The starting design is an 88-residue minibinder that lays three strands and a helix against an FHA domain-containing protein from Actinomycetota.

Target sequence: MSVTAEDPKHDLTSTINLSSLKALSPHVAAIMDSLSEEERSVLAKLPPGSAMLLVVSGPARGSRFLLNIGSTRIGRSPESDIFLDDVTVSRSHAVVEHSVGSNYLVKDVGSLNGTYVDGVVTNERVLSNGSELHIGKYKLVFFINDKNLFAKP

Starting binder: MKIEVVPFFNLRKNADGSYTVTVQLVVFFEDSGESIIEPPSERMQRIFDAYANEEAGKVSATELSRRLTKYGNELAPEMAEEILEELQ

Backbone model:
Amino acid sequence: MSVTAEDPKHDLTSTINLSSLKALSPHVAAIMDSLSEEERSVLAKLPPGSAMLLVVSGPARGSRFLLNIGSTRIGRSPESDIFLDDVTVSRSHAVVEHSVGSNYLVKDVGSLNGTYVDGVVTNERVLSNGSELHIGKYKLVFFINDKNLFAKP
Amino acid sequence: MKIEVVPFFNLRKNADGSYTVTVQLVVFFEDSGESIIEPPSERMQRIFDAYANEEAGKVSATELSRRLTKYGNELAPEMAEEILEELQ
């Protein structure tokens, strides 16, 4: 007689940490479903461990930005790597930091209006697939090609 | 060998209102599934610079970035051919 109804599936669920659960949330699924086929194809073609930010709301929806190894500066300053030309964005607003083999980390660098991740004002936060950044009036979503980010060789 | 090119653009606004465009090309190798990131050729860089500056002042920087992306996607096959020639 088999008694397998409450087995490994439930155990797998209990071992998923909060970050993994957030990546599988209905919010992330909805964002992924809202992408065009082209946008999904772009994400799949990124080098493993590379990531992008996508502007998901407003008249300039569809802008995409590749995140650097090292620092990616976000702001209204001409020296910014991601130039967001709006008065609601500080000249030096935020930076995304990434070392090879590490997560992507967003840091607010003294902005006037703050940097929000998933609706929470943040000084520093590890980004995961589907993380929403609010910087001034811009809403951007973080996407990473992570098939090798935590992978075995 | 088959490759696909996916362009990404960053804009910097100069004091005179013109833009400097930084271009990064994700080069995807279809056979292996590997990718690398390369700059465009000097010719392609000049083409993107001219496009951005023709549109300067007509649209926001974010909208210009979106338009550059669409234009870059149209030129991606030509950029792929250039890269293949360099890889031979």
């Amino acid at each position: 007689m088999s008694v397998t109804a409450e087995d490994p599936k439930h155990d797998l669920t209990s071992t998923i940490n909060l970050s993994s659960l957030k990546a599988l949330s209905p919010h992330v699924a909805a964002i992924m479903d809202s992408l065009s086929e082209e946008e999904r194809s772009v994400l799949a073609k990124l080098p493993p461990g590379s990531a992008m930010l996508l502007v998901v709301s407003g008249p300039a929806r569809g802008s995409r930005f590749l995140l650097n190894i090292g620092s990616t500066r976000i702001g209204r300053s001409p020296e910014s790597d991601i130039f967001l030309d709006d008065v609601t964005v500080s000249r030096s607003h935020a930076v995304v930091e990434h070392s090879v083999g590490s997560n992507y980390l967003v840091k607010d660098v003294g902005s006037l209006n703050g940097t929000y991740v998933d609706g929470v004002v943040t000084n520093e936060r590890v980004l995961s697939n589907g993380s929403e950044l609010h910087i001034g009036k811009y809403k951007l979503v973080f996407f990473i090609n992570d098939k090798n980010l935590f992978a075995k060789p | 060998m088959k490759i696909e090119v996916v362009p990404f653009f960053n804009l910097r606004k100069n004091a005179d209102g013109s833009y400097t465009v930084t271009v990064q090309l994700v080069v995807f190798f279809e056979d292996s599934g590997e990718s690398i990131i390369e700059p465009p050729s000097e010719r392609m860089q000049r083409i993107f610079d001219a496009y951005a500056n023709e549109e300067a002042g007509k649209v926001s920087a974010t909208e210009l970035s979106r338009r550059l992306t669409k234009y870059g996607n149209e030129l991606a096959p030509e950029m792929a051919e250039e890269i293949l020639e360099e890889l031979q």

The binder's first strand puts Phe8 among target Leu46, Met52, Arg64, Phe65 and Leu66. Its second and third strands cover target Lys45 and Pro47, while its second helix runs past target Ala60, Arg64 and Phe83. Every structure and binding effect here comes from computation, not experiment. All mutations are in the binder, and each variant builds on the running best.

## Variant 1: positions 8 and 35

Phenylalanine 8 goes to glutamine and serine 35 to threonine. Phe8 fills that largely hydrophobic patch, and Ser35 touches target Pro47 and hydrogen-bonds to the Lys45 backbone. One would expect this variant to bind far more weakly than the start. The model cannot place it reliably. Losing the aromatic ring is the likelier cause, though neither mutation is tested alone.

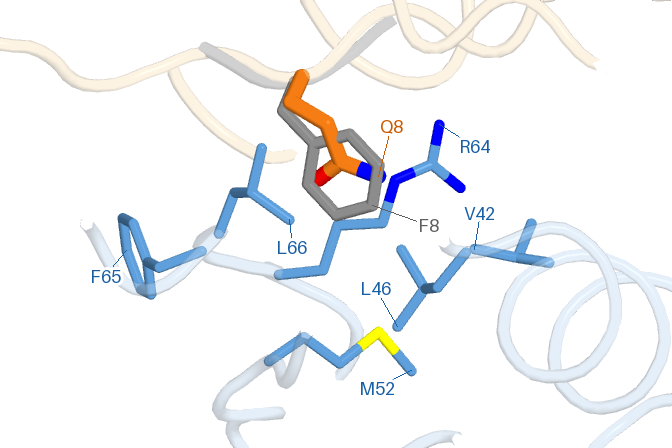
Phenylalanine 8 to glutamine, overlaid on the earlier pose, with the old side chain gray, the new one orange and target Met52, Phe65 and Leu66 blue. In every panel, a dashed line is a polar contact in that particular model; only those that persist from model to model count as bonds in the text.

## Variant 2: position 10

Asparagine 10, which rests on target Asp81 and hydrogen-bonds to its backbone, goes to arginine. The predicted effect on binding is positive. Arg10 hydrogen-bonds to target Asn68 and the Leu66 backbone and lies against Ile69, so longer reach probably helps. It carries forward.

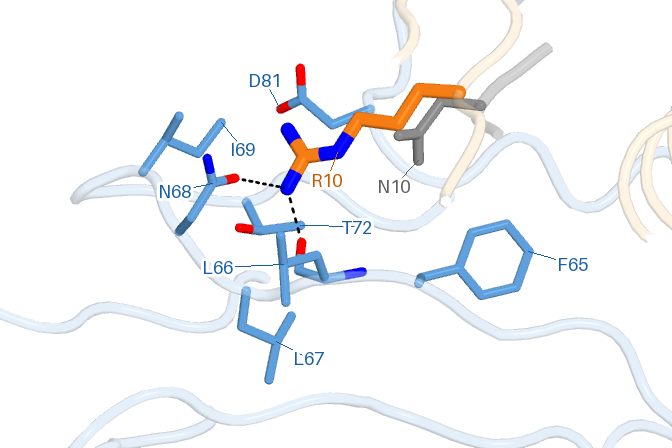
Asparagine 10 to arginine, with target Leu66, Asn68, Ile69 and Asp81.

## Variant 3: position 28

Phenylalanine 28, lying against target Lys45, goes to leucine. The prediction is a regression from the running best. Leucine still touches Lys45, but binder Phe8 loses target Leu46. A broad ring may cover the lysine's aliphatic stem better, so Phe28 stays.

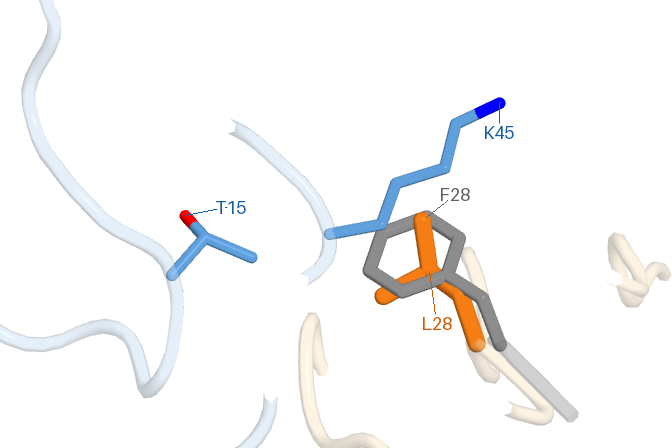
Phenylalanine 28 to leucine, with target Thr15 and Lys45.

## Variant 4: positions 6 and 62

Valine 6 goes to phenylalanine and threonine 62 to valine. Val6 touches target Val42 and Lys45. Thr62 sits against target Ala60 and Tyr138, hydrogen-bonding to Tyr138 and the Asp85 backbone. Checked in silico, the pair looks like an upgrade.

Phe6 adds target Ser41 to its contacts. Val62 gives up both hydrogen bonds but gains packing on target Leu84 and a backbone hydrogen bond to Ser63. Extra nonpolar contact is a plausible explanation, though the credit cannot be divided. Both carry forward.

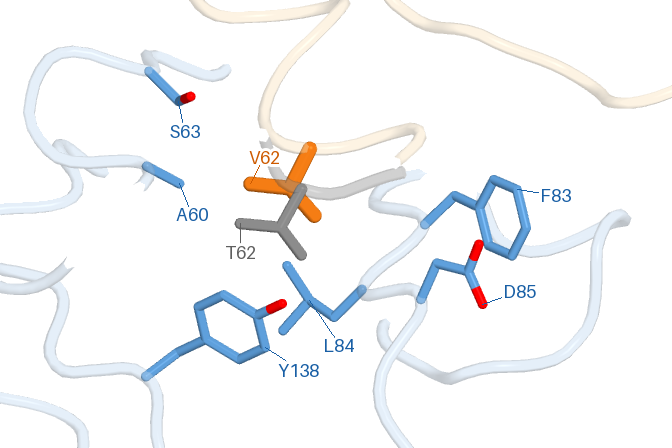
Threonine 62 to valine, with target Ala60, Ser63, Leu84 and Tyr138.

## Variant 5: position 36

Isoleucine 36, which only grazes target Pro47, goes to valine. This likely leaves the modelled binding neither tighter nor looser. Valine is equally peripheral, so the lost carbon presumably does little. Ile36 stays.

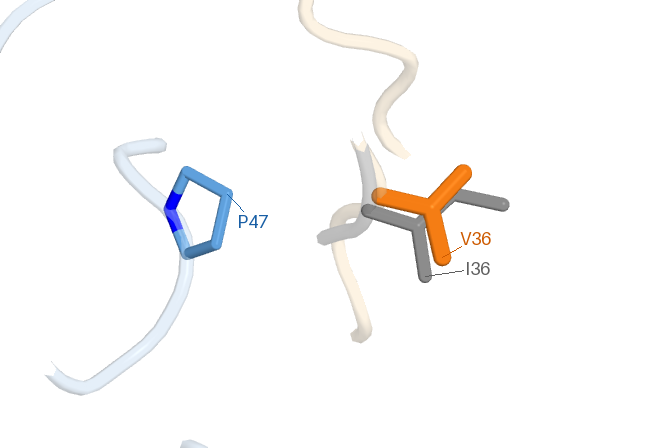
Isoleucine 36 to valine, with target Pro47.

## Variant 6: positions 4 and 66

Glutamate 4 goes to proline and arginine 66 to lysine. Glu4 forms a salt bridge with target Lys45, and Arg66 leans on target Ala60 and Arg61. Predicted recognition of the target is intact. Pro4 makes no lasting contact, while Lys66 keeps the packing and hydrogen-bonds to the target's Arg61 backbone. The salt bridge may be dispensable, or its loss offset. Neither mutation is kept.

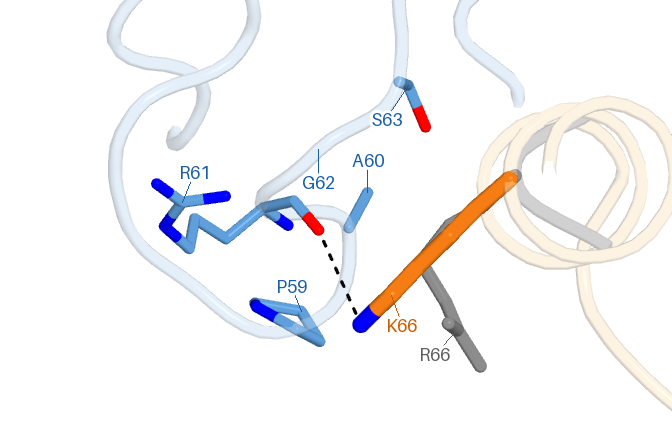
Arginine 66 to lysine, with target Ala60 and Arg61.

## Variant 7: position 37

Isoleucine 37, resting on target Pro47 and Leu66, goes to glutamate. One would expect binding about as tight as the running best's. Glutamate only skims those residues, but binder Phe8 and Val26 pick up target Leu46, perhaps compensating. Ile37 stays.

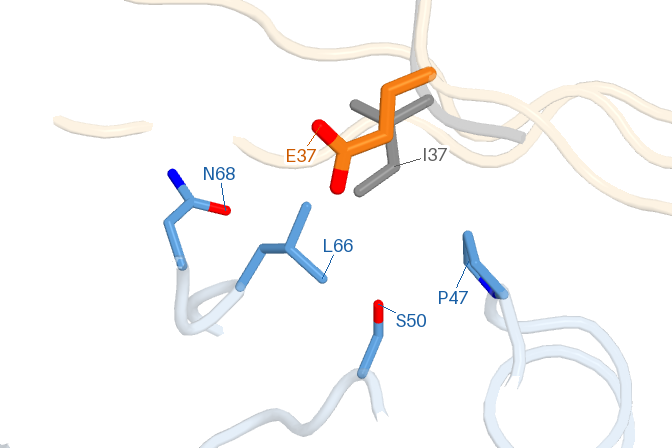
Isoleucine 37 to glutamate, with target Pro47, Ser50, Leu66 and Asn68.

## Variant 8: positions 65 and 73

Serine 65 goes to asparagine and asparagine 73 to histidine. Ser65 hardly reaches target Ser63 and Phe65, while Asn73 hydrogen-bonds to target Glu38 and Arg64. The computed effect on binding is positive.

Asn65 now sits against both target Ser63 and Phe65 and hydrogen-bonds to the Arg64 backbone. His73 still touches target Glu38 but loses the hydrogen bonds. The contacts suggest that Asn65 helps by filling a gap, but no variant isolates it. Both carry forward.

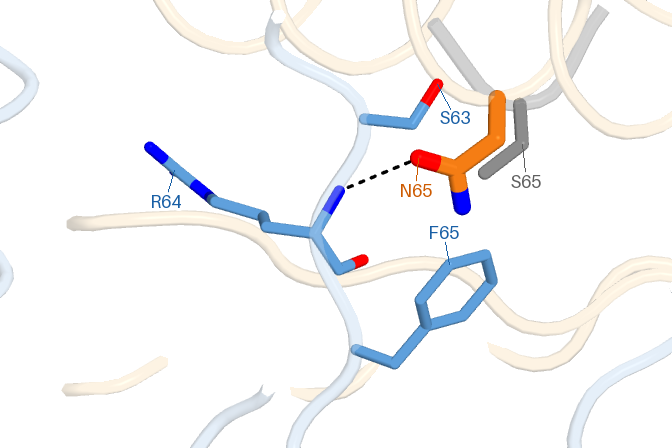
Serine 65 to asparagine, with target Ser63, Arg64 and Phe65.

## Variant 9: positions 66 and 69

Arginine 66 goes to methionine and threonine 69 to valine. Arg66 lies along target Ala60, Arg61 and Ser63, and Thr69 against target Arg64. The prediction is essentially no change from the running best. Met66 shifts to target Gly62 and Ser63, and Val69 remains on Arg64. Neither the charge nor the hydroxyl seems essential, and neither mutation is kept.

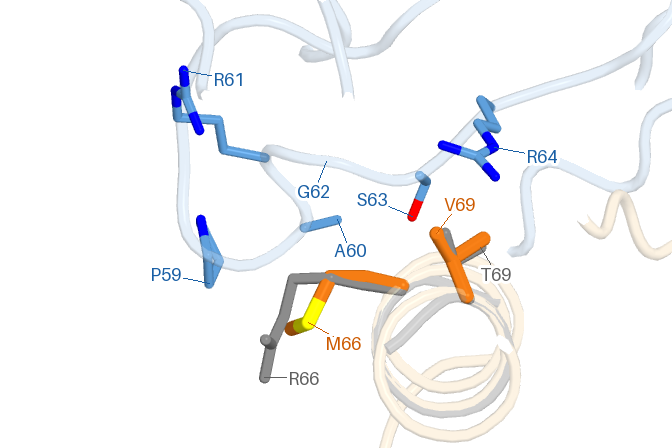
Arginine 66 to methionine and threonine 69 to valine, with target Ala60 through Arg64.

## Variant 10: positions 13 and 61

Lysine 13 goes to phenylalanine and alanine 61 to tyrosine. Both original residues touch target Phe83, and Ala61's backbone hydrogen-bonds to target Asp85. In silico, this looks like a downgrade.

Phe13 moves to target Pro78, and Tyr61 keeps Phe83 but loses the hydrogen bond. Binder Tyr19 also leaves Phe83, and binder Arg10 loses a salt bridge it makes with target Asp81 in the running best. Two new rings may crowd this corner, though either could be responsible. Both are dropped.

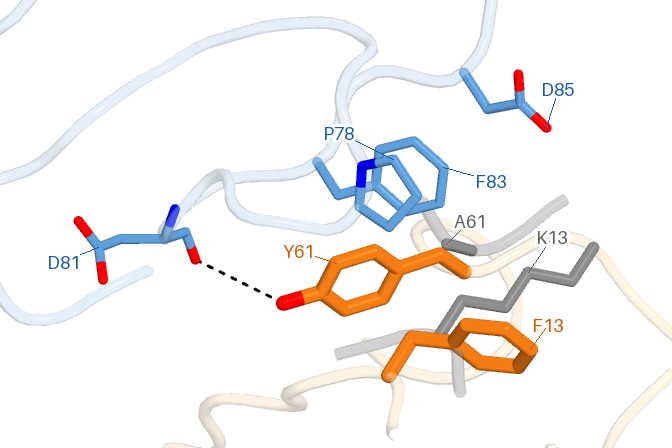
Alanine 61 to tyrosine and lysine 13 to phenylalanine, with target Pro78, Phe83 and Asp85.

## Variant 11: position 6

Phenylalanine 6, packed against target Ser41, Val42 and Lys45, goes to tyrosine. The binder is predicted to be neither tighter nor looser. Tyrosine makes the same contacts, suggesting that the ring does the work. Phe6 stays.

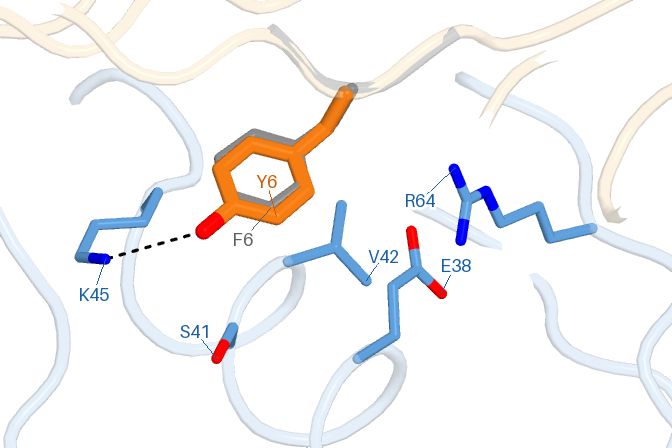
Phenylalanine 6 to tyrosine, with target Ser41, Val42 and Lys45.

## Variant 12: position 33

Glycine 33, whose backbone hydrogen-bonds to target Ser14, goes to asparagine. Modelled recognition of the target holds steady. Asn33 loses the backbone-to-backbone pairing but still bonds to Ser14 through its main chain, so there appears to be room for a side chain. Gly33 stays.

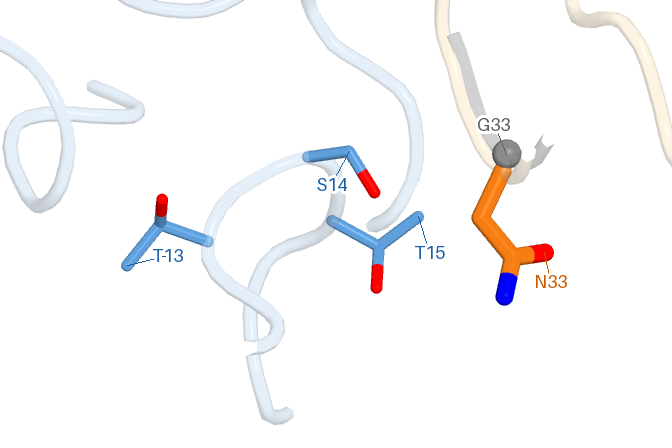
Glycine 33 to asparagine, with target Thr13, Ser14 and Thr15.

## Variant 13: positions 6 and 33

Phenylalanine 6 goes to tyrosine again, now with glycine 33 to lysine. Phe6 covers target Ser41, Val42 and Lys45, and Gly33 bonds to target Ser14. One would expect roughly unchanged binding. Tyr6 adds a hydrogen bond to target Lys45, while Lys33 lets go of Ser14 and only brushes target His10 and Thr13. These differences may be minor or may cancel. Neither mutation is kept.

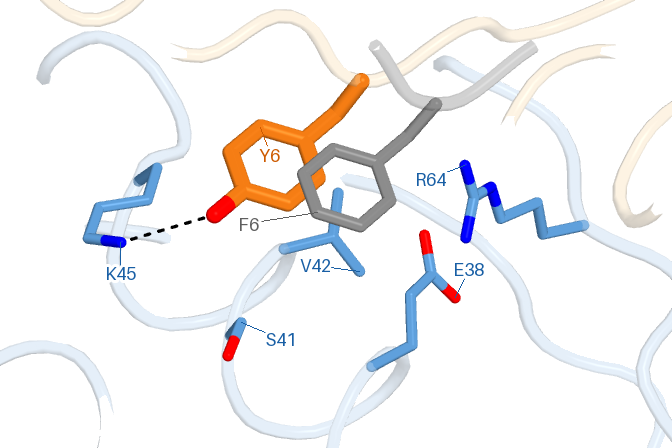
Phenylalanine 6 to tyrosine, with target Glu38, Ser41, Val42 and Lys45.

## Variant 14: position 73

Histidine 73, next to target Glu38, goes to arginine. The predicted effect is neutral. Arg73 gains a salt bridge with Glu38, but such pairs often yield little when they compete with water, which may apply here. His73 stays.

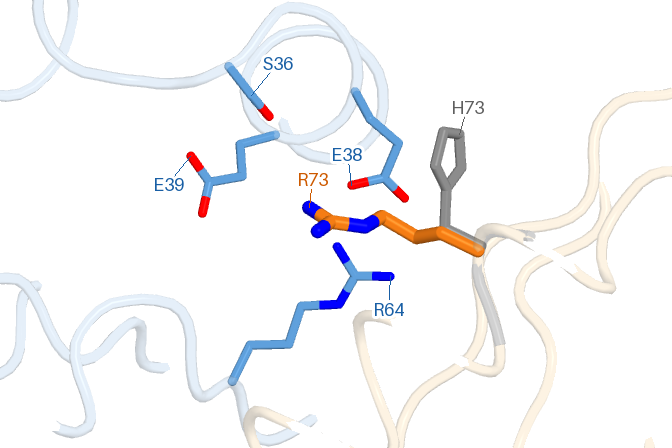
Histidine 73 to arginine, with target Glu38 and Arg64.

## Variant 15: positions 28 and 33

Phenylalanine 28 goes to leucine and glycine 33 to lysine. Here Phe28 touches target Thr15 and Lys45, and Gly33 bonds to target Ser14. The computed result is a step back from the running best.

Leu28 keeps only target Lys45, and Lys33 has no stable partner. Binder Ser35 and Ile37 also lose their hold on the target's Lys45 backbone and Pro47, respectively. Leucine is the likelier cause, since it lowers predicted binding alone in variant 3, whereas Lys33 is tolerated in variant 13. Both are dropped.

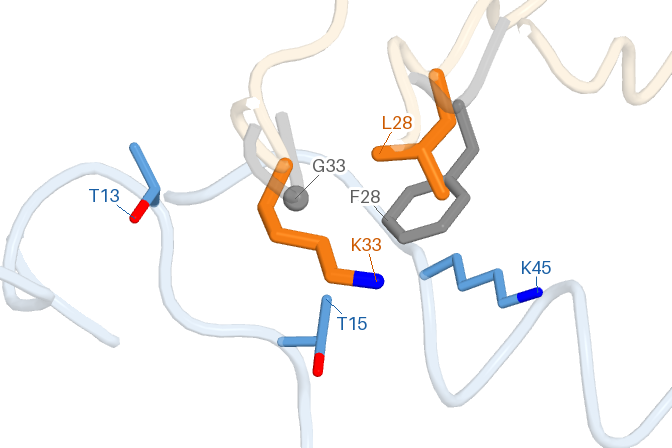
Glycine 33 to lysine and phenylalanine 28 to leucine, with target Thr13, Thr15 and Lys45.

## Variant 16: position 24

Glutamine 24, which touches target Leu66 and hydrogen-bonds to Asn68, goes to asparagine. Checked in silico, it looks like a wash. The shorter side chain scarcely reaches Leu66, but binder Arg10 picks up a bond to target Asn68, possibly compensating. Gln24 stays.

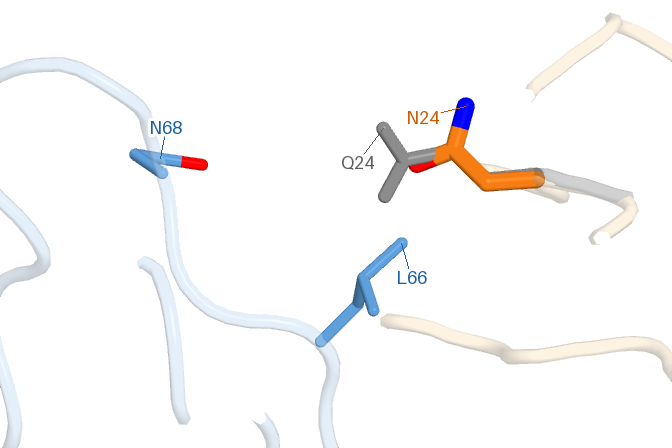
Glutamine 24 to asparagine, with target Leu66 and Asn68.

## The overall best

Variant 8 is the best design, with a confidently modelled interface and predicted binding far better than the start's. It carries valine 6 to phenylalanine, asparagine 10 to arginine, threonine 62 to valine, serine 65 to asparagine and asparagine 73 to histidine.

Final binder: MKIEVFPFFRLRKNADGSYTVTVQLVVFFEDSGESIIEPPSERMQRIFDAYANEEAGKVSAVELNRRLTKYGHELAPEMAEEILEELQ

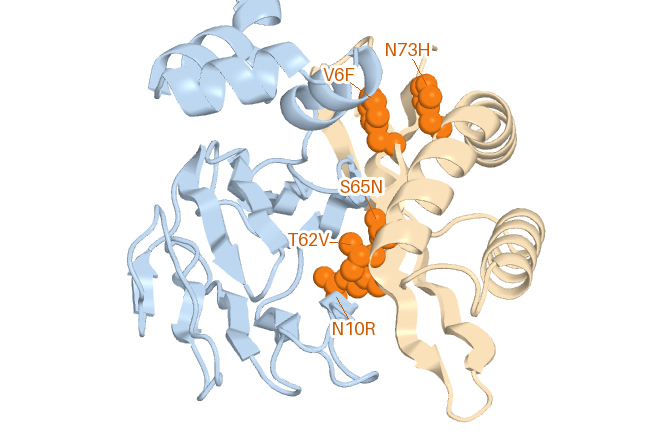
The final complex, target pale blue and binder pale orange, with side chains that differ from the start as orange spheres.

## What this target wants

The predictions favor aromatic rings on the binder's strands: Phe8 in the patch around target Met52, Phe65 and Leu66, Phe28 over target Lys45, and phenylalanine or tyrosine at 6 over target Val42. Arginine at 10 suits the polar groups around target Leu66 and Asp81. On the helix, they favor nonpolar Val62 beside target Leu84 and Tyr138, and Asn65 reaching the target's Arg64 backbone. Support for positions 6, 8, 62 and 65 rests on paired mutations.

Binder positions 4, 24, 33, 36, 37, 66, 69 and 73 tolerate the alternatives tried on the running best, and a new salt bridge to target Glu38 brings no predicted gain. The predictions argue against shrinking Phe28 to leucine, pairing glutamine at 8 with threonine at 35, and putting rings at both 13 and 61 beside target Phe83.